# Designing a nanobody against the BRPF3 bromodomain

The surface this nanobody covers is a patch of helix and adjoining loops, with hydrophobic side chains flanked by charged ones. It belongs to the bromodomain of human Bromodomain and PHD finger-containing protein 3 (BRPF3).

Target sequence: LELMPFNVLLRTTLDLLQEKDPAHIFAEPVNLSEVPDYLEFISKPMDFSTMRRKLESHLYRTLEEFEEDFNLIVTNCMKYNAKDTIFHRAAVRLRDLGGAILRHA

Starting nanobody: QLQLVESGGGLVQAGGSMRLSCAASGTIIRVVVGWHRQAPGKQRELVARILGDLAEYDDSVKGRFTISRDNTKNTVYLQMNSLKVEDTAVYYCAALSISDGRLRDEFAYWGQGTQVTVSS

This is the structural model for those sequences.
Amino acid sequence: LELMPFNVLLRTTLDLLQEKDPAHIFAEPVNLSEVPDYLEFISKPMDFSTMRRKLESHLYRTLEEFEEDFNLIVTNCMKYNAKDTIFHRAAVRLRDLGGAILRHA
Amino acid sequence: QLQLVESGGGLVQAGGSMRLSCAASGTIIRVVVGWHRQAPGKQRELVARILGDLAEYDDSVKGRFTISRDNTKNTVYLQMNSLKVEDTAVYYCAALSISDGRLRDEFAYWGQGTQVTVSS
Repeated sequence: LELMPFNVLLRTTLDLLQEKDPAHIFAEPVNLSEVPDYLEFISKPMDFSTMRRKLESHLYRTLEEFEEDFNLIVTNCMKYNAKDTIFHRAAVRLRDLGGAILRHA
Repeated sequence: QLQLVESGGGLVQAGGSMRLSCAASGTIIRVVVGWHRQAPGKQRELVARILGDLAEYDDSVKGRFTISRDNTKNTVYLQMNSLKVEDTAVYYCAALSISDGRLRDEFAYWGQGTQVTVSS
């Protein structure tokens, strides 16, 4: 059995997850100048660029910590945006596709 | 400011097909694009919208219309098949940037429209 180094596993997984965001909705932090009330609703902002920076800085010690940040990307969007918006449904889609990726990684 | 120009409309017989194009003046990555239509004497209604590869349709057009995009041409298409007389309307392309994002699920940029007329 050949085992993948942990950071290689996370980097590969992050790349797969980000491929499921073709509109780049979650690529960068929410711009607080354009969404000034965001932090009133969201206590821990998260996005793929922040996850990548944390990964390259060796800040993820477990897969669970990595999954927690990915779940924040999804749940923050679903909390902030109403259910009848395309943004909420994009987060639901990312949750479902990402869940499949994480179960098979 | 994002500008939108619709094209492809015209006269078509019932049962026929037509493809509408919406050319944008800038990138449509991170943009929600929607097709709306307005028949004479009726309110404008959303027909289809797309964000990334996520497409959503009004029930009246499901299975007959397909929205798609070409990011390299900054263009969104509406393929309309099995056209009916009640599809007759002016069709408008509209867009919402994700940076305008959370606060508005209403389209901010609109084209001038293209007429689609379906004859029996």

All structures and binding changes here are computed, not measured. Numbering is sequential along each chain and follows no antibody scheme.

Of the nanobody's three binding loops, CDR1 begins against target H24, CDR2 covers target I86 and forms salt bridges with target R89 and R93, and CDR3 lies over target F87. Each trial modifies the current lead, initially the starting design, and substitutions carry forward only when they produce a new lead.

## Trial 1: I98V/D100R/L103G/E106I

Binder I98 rests on target I25 and F87, L103 grazes target E34 and Y80, and the two acidic residues lack steady contacts. Relative to the current lead, predicted binding is about unchanged. The pose shifts: V98 leaves the hydrophobic patch, while R100 hydrogen-bonds to target E34's backbone. Gains and losses may cancel.

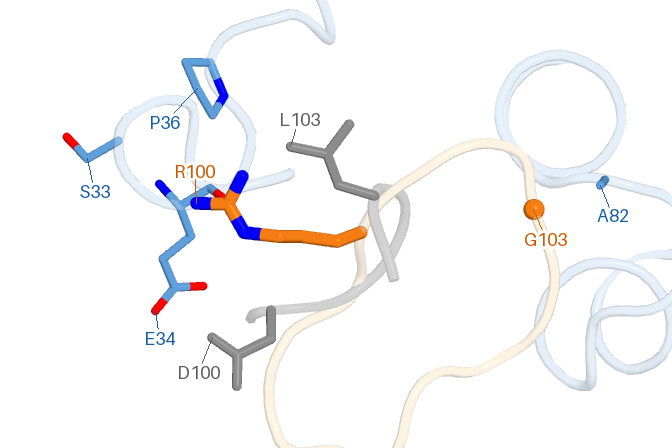
L103G and D100R near target E34 and A82, with the old binder overlaid on the new pose (old side chains gray, new orange, target blue). Throughout, dashed lines are the polar contacts of just the one model drawn; some don't hold up in repeat predictions, and the text doesn't count them.

## Trial 2: R102F/D105R

Binder R102 touches target V35, and D105 touches target T85. Once these substitutions are introduced, the modelled interaction stays much the same. F102 meets target C77, Y80 and N81, and R105 pairs with target D84, apparently without net benefit.

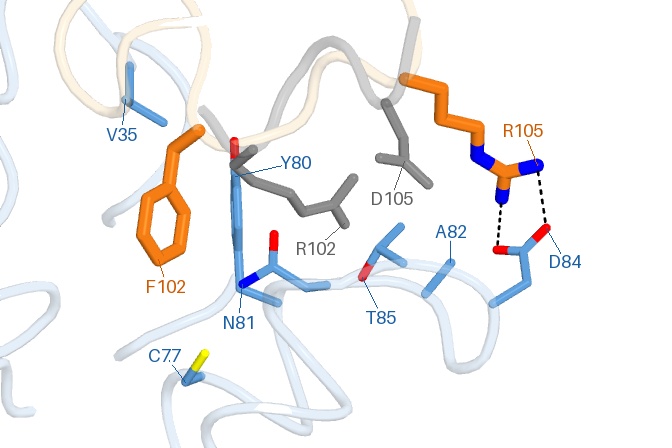
R102F and D105R near target Y80 and D84.

## Trial 3: I98V/G101R/L103G/D105E

Binder I98 contacts target I25 and F87, D105 contacts target T85, and the other two only brush the surface. The substitutions strengthen predicted binding, and this becomes the current lead.

V98 keeps target F87. R101 also lies against that ring and hydrogen-bonds to target N81. E105 reaches target I86, including its backbone. The longer side chains plausibly add anchors while G103 gives the loop room, though their effects are not separated here.

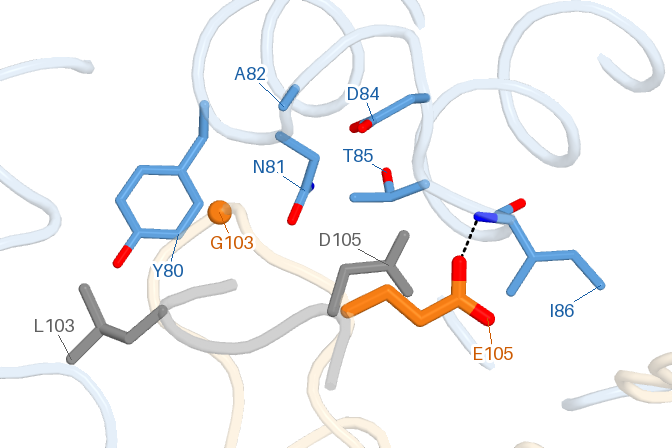
L103G and D105E near target A82, T85 and I86, with poses overlaid.

## Trial 4: V31A

Binder V31, in CDR1, has no steady target contact. Versus the current lead, the variant is predicted to bind about equally well. A31 also lacks a partner, which may explain the indifference.

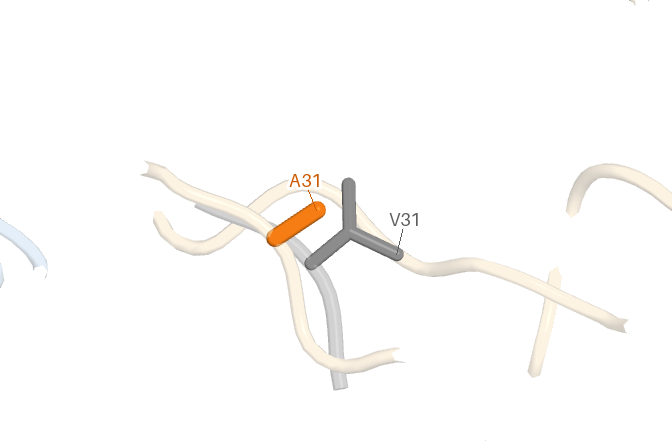
V31A, with no target residue close enough to draw.

## Trial 5: R101G/G103L

Binder R101 engages target N81 and F87, while G103 skims the loop around target A82. The variant's modelled grip is probably looser than before. G101 makes only glancing contact, and L103 takes over target F87 and N81. The arginine and glycine seem the better pairing.

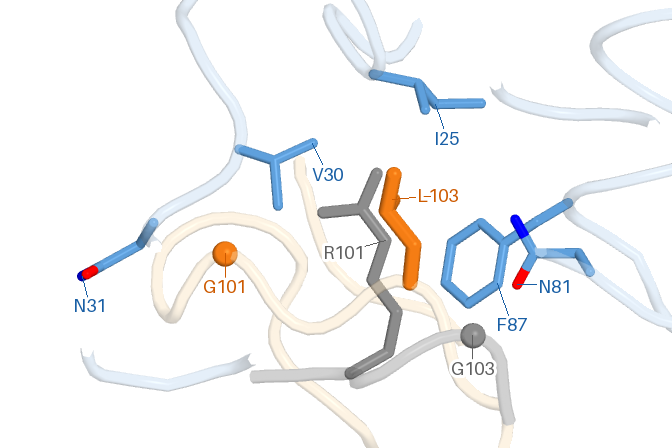
R101G and G103L near target V30, N81 and F87, with poses overlaid.

## Trial 6: R30N/L51W/L54F/G103S

Binder R30 hydrogen-bonds to target H24's backbone, both CDR2 leucines cover target I86, and G103 makes light contact. Predicted binding holds about level. N30 loses the bond, W51 retains target I86, F54 moves to target P22 and R93, and S103 still only skims. New CDR3 hydrogen bonds may offset the losses.

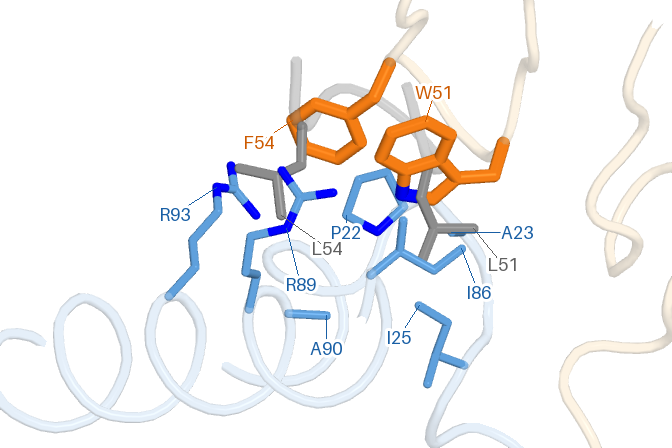
L51W and L54F near target P22, I86 and R93.

## Trial 7: S99Y

Binder S99 brushes target E34 and V35. With tyrosine introduced, the computed interaction is essentially unaltered. Y99 hydrogen-bonds to the backbone of target H24, I25 and E28, but binder R30 loses its own bond there and L96 leaves target F87. New contacts seem merely to replace old ones.

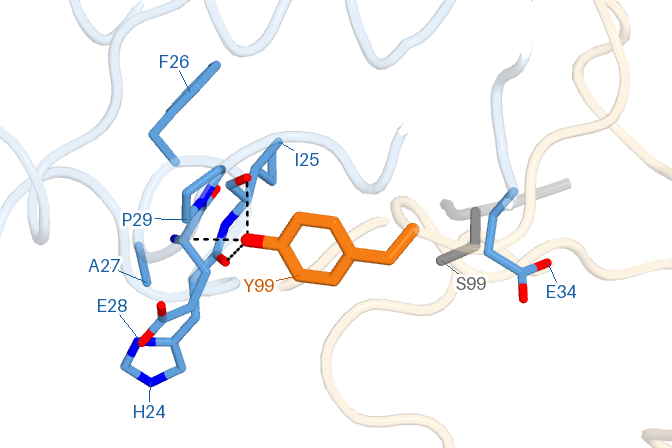
S99Y near target H24, I25 and E28.

## Trial 8: E105D

Binder E105 lies against target T85 and I86 and hydrogen-bonds to the latter's backbone. E105D weakens predicted binding. D105 keeps these contacts, but elsewhere R49 loses its bond to target D84, L54 leaves target R89, and R101 leaves target F87. Charge is conserved, so the shorter side chain may hold its anchor only by pulling other residues out of place.

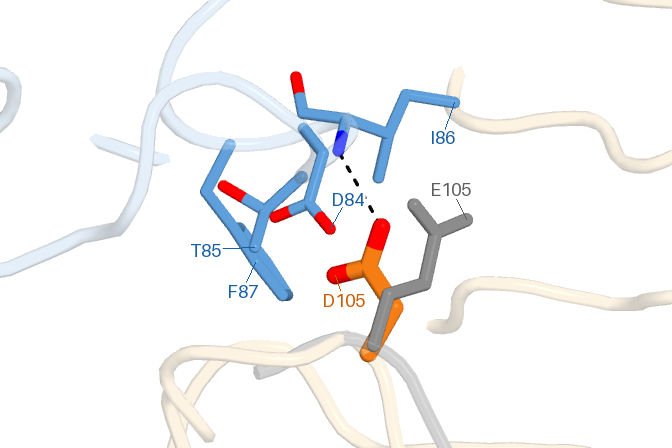
E105D near target T85, I86 and F87.

## Trial 9: R30N/D53W/L54D/E105F

Binder R30 and E105 bond to the target backbone, D53 pairs with target R93, and L54 covers target I86, R89 and A90. The variant is predicted to be a far weaker binder. No reliable pose emerges. Removing a salt bridge and putting charge against a hydrophobic patch could both hurt, but the cause is unresolved.

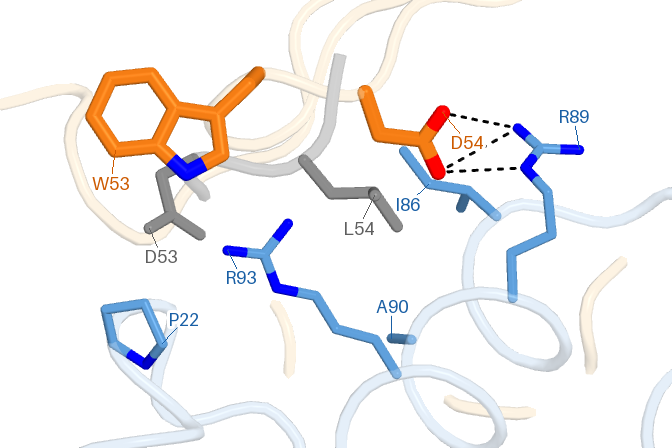
D53W and L54D near target I86, R89 and R93.

## Trial 10: V98F/R104P

Binder V98 touches target F87, while R104 has no steady partner. The computed grip is probably looser. F98 adds target I25 and V30, but L96 loses target F87 and R49 loses target D84 and I86. The ring may crowd its neighbours, or proline may distort the loop.

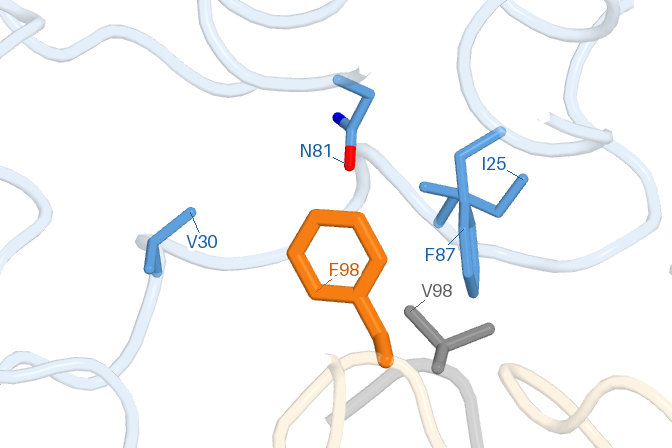
V98F near target I25, V30 and F87.

## Trial 11: R30M/V32H/R101Y/E105N

Binder R30, R101 and E105 all hydrogen-bond to the target, and V32 sits on target I86 and F87. Relative to the current lead, predicted binding deteriorates. The pose is too uncertain to assign contacts, though a polar histidine may suit that hydrophobic patch poorly.

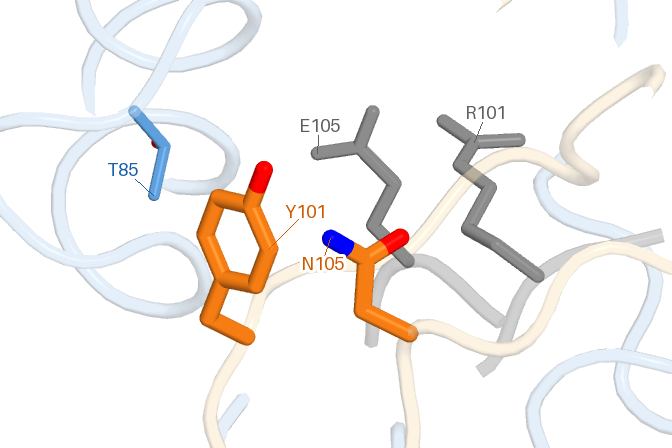
R101Y and E105N with target T85, with poses overlaid.

## Trial 12: R30K/I50L/V98F/R102Y

Binder R30 bonds to target H24 and V98 contacts target F87, while I50 and R102 graze target I86 and Y80, respectively. With these substitutions, the modelled interaction weakens. K30 loses the hydrogen bond, L50 changes little, and Y102 meets target F41, Y80 and N81. F98 again accompanies L96's loss of target F87, suggesting crowding.

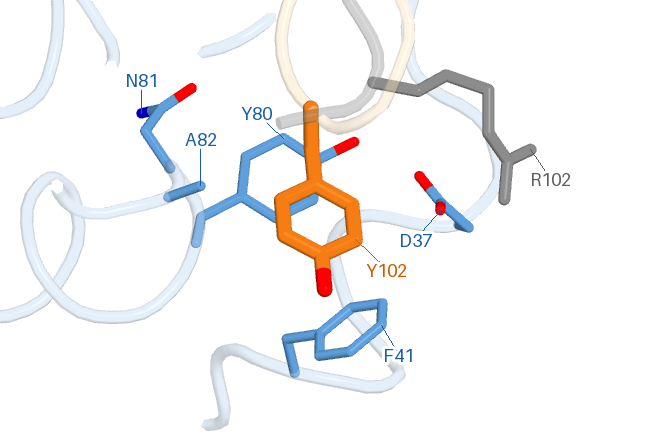
R102Y near target F41, Y80 and N81.

## Trial 13: E106I/A108D

Neither of these CDR3 residues steadily contacts the target. The pair strengthens predicted binding and joins the current lead. The new residues make no steady contacts either, so contacts do not explain the gain. An effect on loop shape is possible.

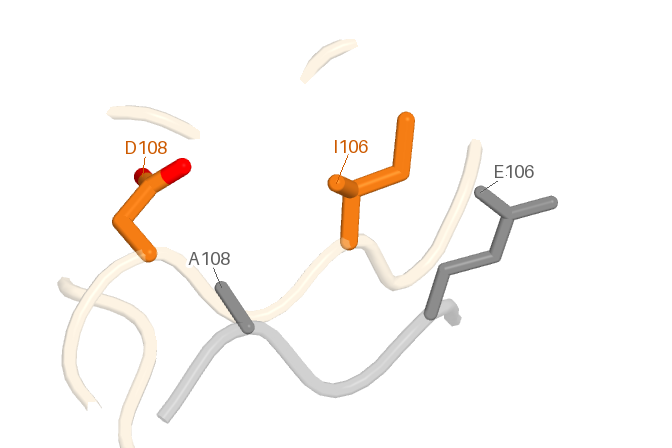
E106I and A108D, with no target residue close enough to draw.

## Trial 14: R101G/G103F/E105D/I106E

Binder R101 rests on target F87, G103 now shares a backbone hydrogen bond with target A82, E105 holds target T85 and I86, and I106 has no partner. The variant is predicted to be the weaker binder. G101 bonds to target N81 and F103 covers target T85, I86 and F87, while binder D105 and E106 lack steady contacts. The ring may displace the acidic anchor.

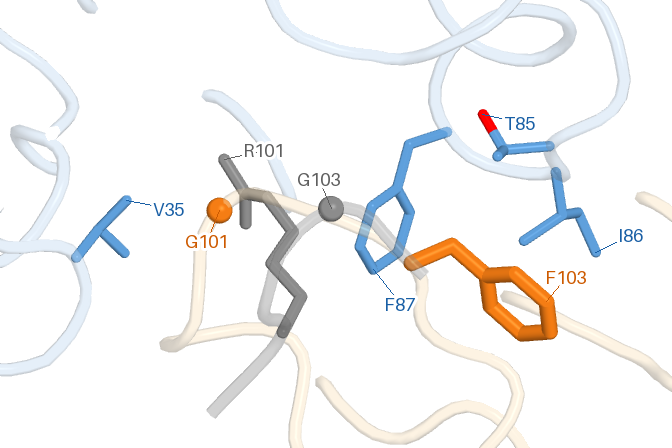
G103F and R101G near target T85, I86 and F87, with poses overlaid.

## Trial 15: R101S/G103K

Binder R101 and G103 contact target F87 and A82, respectively. The predicted grip is looser than before. S101 scarcely reaches target F87, while K103 forms a salt bridge with target D37 and lies against target F41 and Y80. These gains apparently cannot replace the arginine's packing and the glycine's backbone fit.

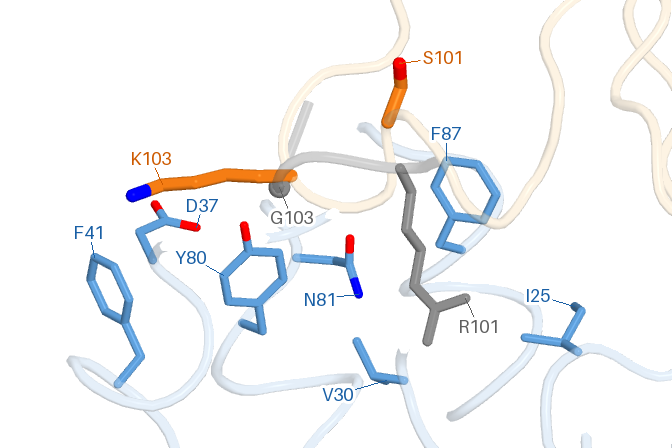
G103K and R101S near target D37, Y80 and F87.

## Trial 16: V31A/D100R

Binder V31 has no steady contact, and D100 sits near the like charge of target E34. Predicted binding improves, giving a new current lead. R100 forms a salt bridge with target E34, while A31 remains unengaged. Since V31A alone is neutral in trial 4, turning repulsion into attraction is the likely cause. Context seems to matter: in trial 1, with different neighbours and pose, R100 forms no such bridge.

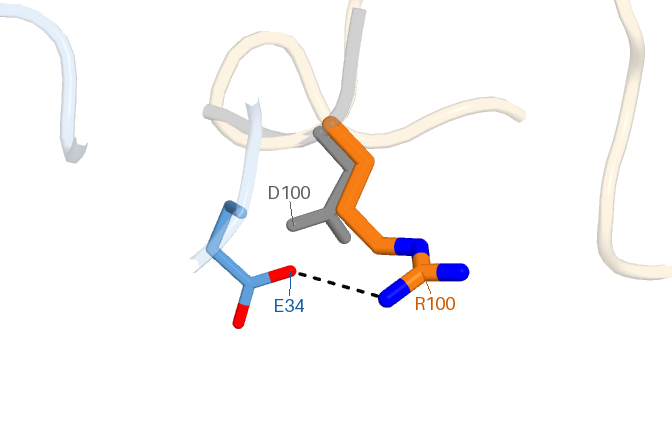
D100R beside target E34.

## Trial 17: L54Y/E105I

Binder L54 covers target I86, R89 and A90, and E105 bonds to target I86's backbone. Once both are replaced, the computed interaction weakens greatly, leaving no dependable pose. Isoleucine cannot make a side-chain hydrogen bond, and tyrosine may fit poorly, so either could be responsible.

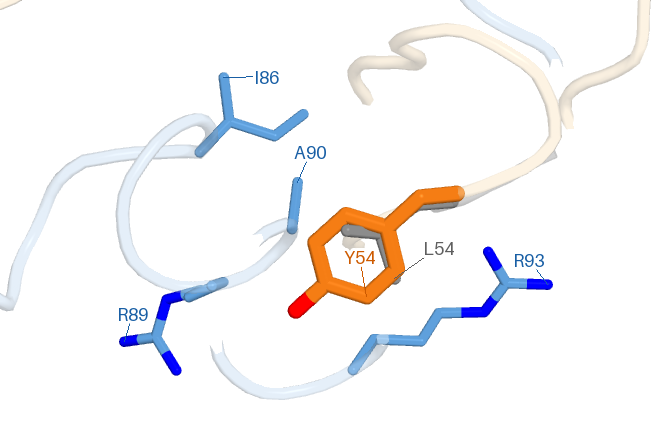
L54Y near target I86, R89 and A90.

## Trial 18: F107Y

Binder F107 makes no steady target contact. F107Y slightly strengthens predicted binding and enters the current lead. Y107 also stays off the target, so contacts leave this small gain unexplained.

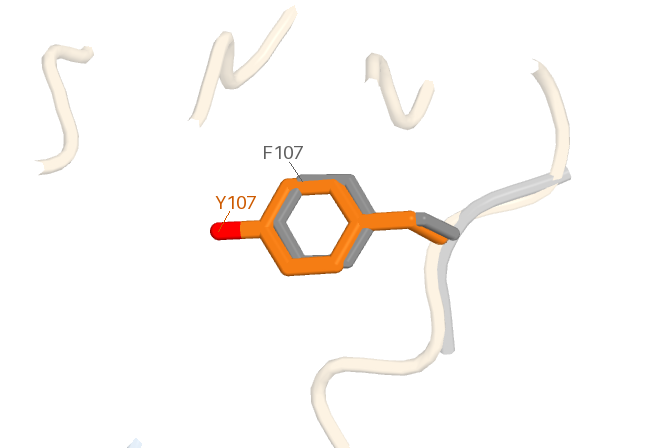
F107Y, with no target residue close enough to draw.

## Trial 19: L96T

Binder L96 rests against target F87. Versus the current lead, the variant is predicted to bind far more weakly. T96 loses that contact, R30 loses its bond to target H24, and V32 leaves target I86. The smaller, polar threonine probably undermines a hydrophobic cluster that also positions CDR1.

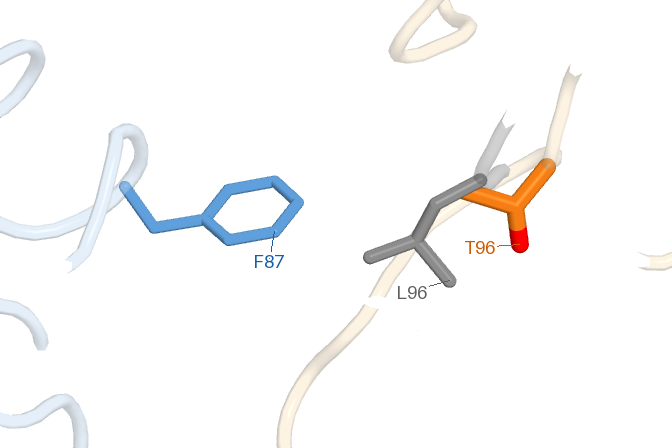
L96T beside target F87.

## The resulting design

The best design comes from trial 18 and carries V31A/I98V/D100R/G101R/L103G/D105E/E106I/F107Y/A108D. It is predicted to bind far better than the start, with moderate confidence in the modelled interface.

Final sequence: QLQLVESGGGLVQAGGSMRLSCAASGTIIRAVVGWHRQAPGKQRELVARILGDLAEYDDSVKGRFTISRDNTKNTVYLQMNSLKVEDTAVYYCAALSVSRRRGREIYDYWGQGTQVTVSS

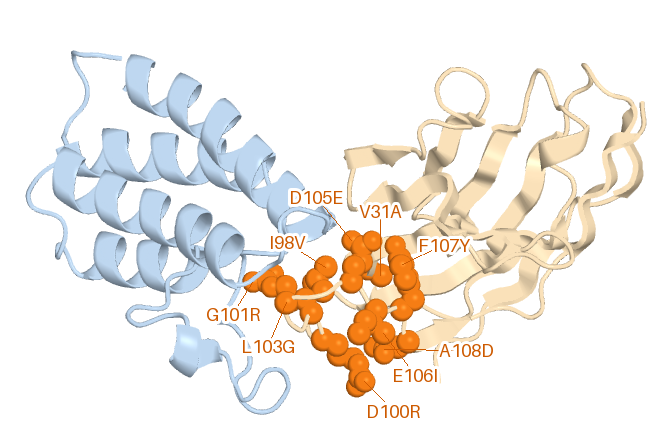
The final complex, with the target pale blue, the binder pale orange and substituted side chains as orange spheres.

## What this target wants

The predictions favor hydrophobic cover over target I25, I86 and F87, supplied by binder V32, L51, L54, L96 and V98. The evidence is clearest for leucine at 96. They also favor glutamate over aspartate at binder 105, reaching target I86's backbone.

Around this core, they favor binder R101 against target F87 together with a small residue at 103, and probably arginine at 100 near target E34. Binder D53 and E56 retain salt bridges to target R93 and R89, and binder R30 and R49 bond to the target backbone, though none of these four is tested alone.

Avoid making binder 96 small and polar or replacing E105, and be wary of bulk at binder 98 and 103. In these models, extra contacts seldom pay when they disturb the core.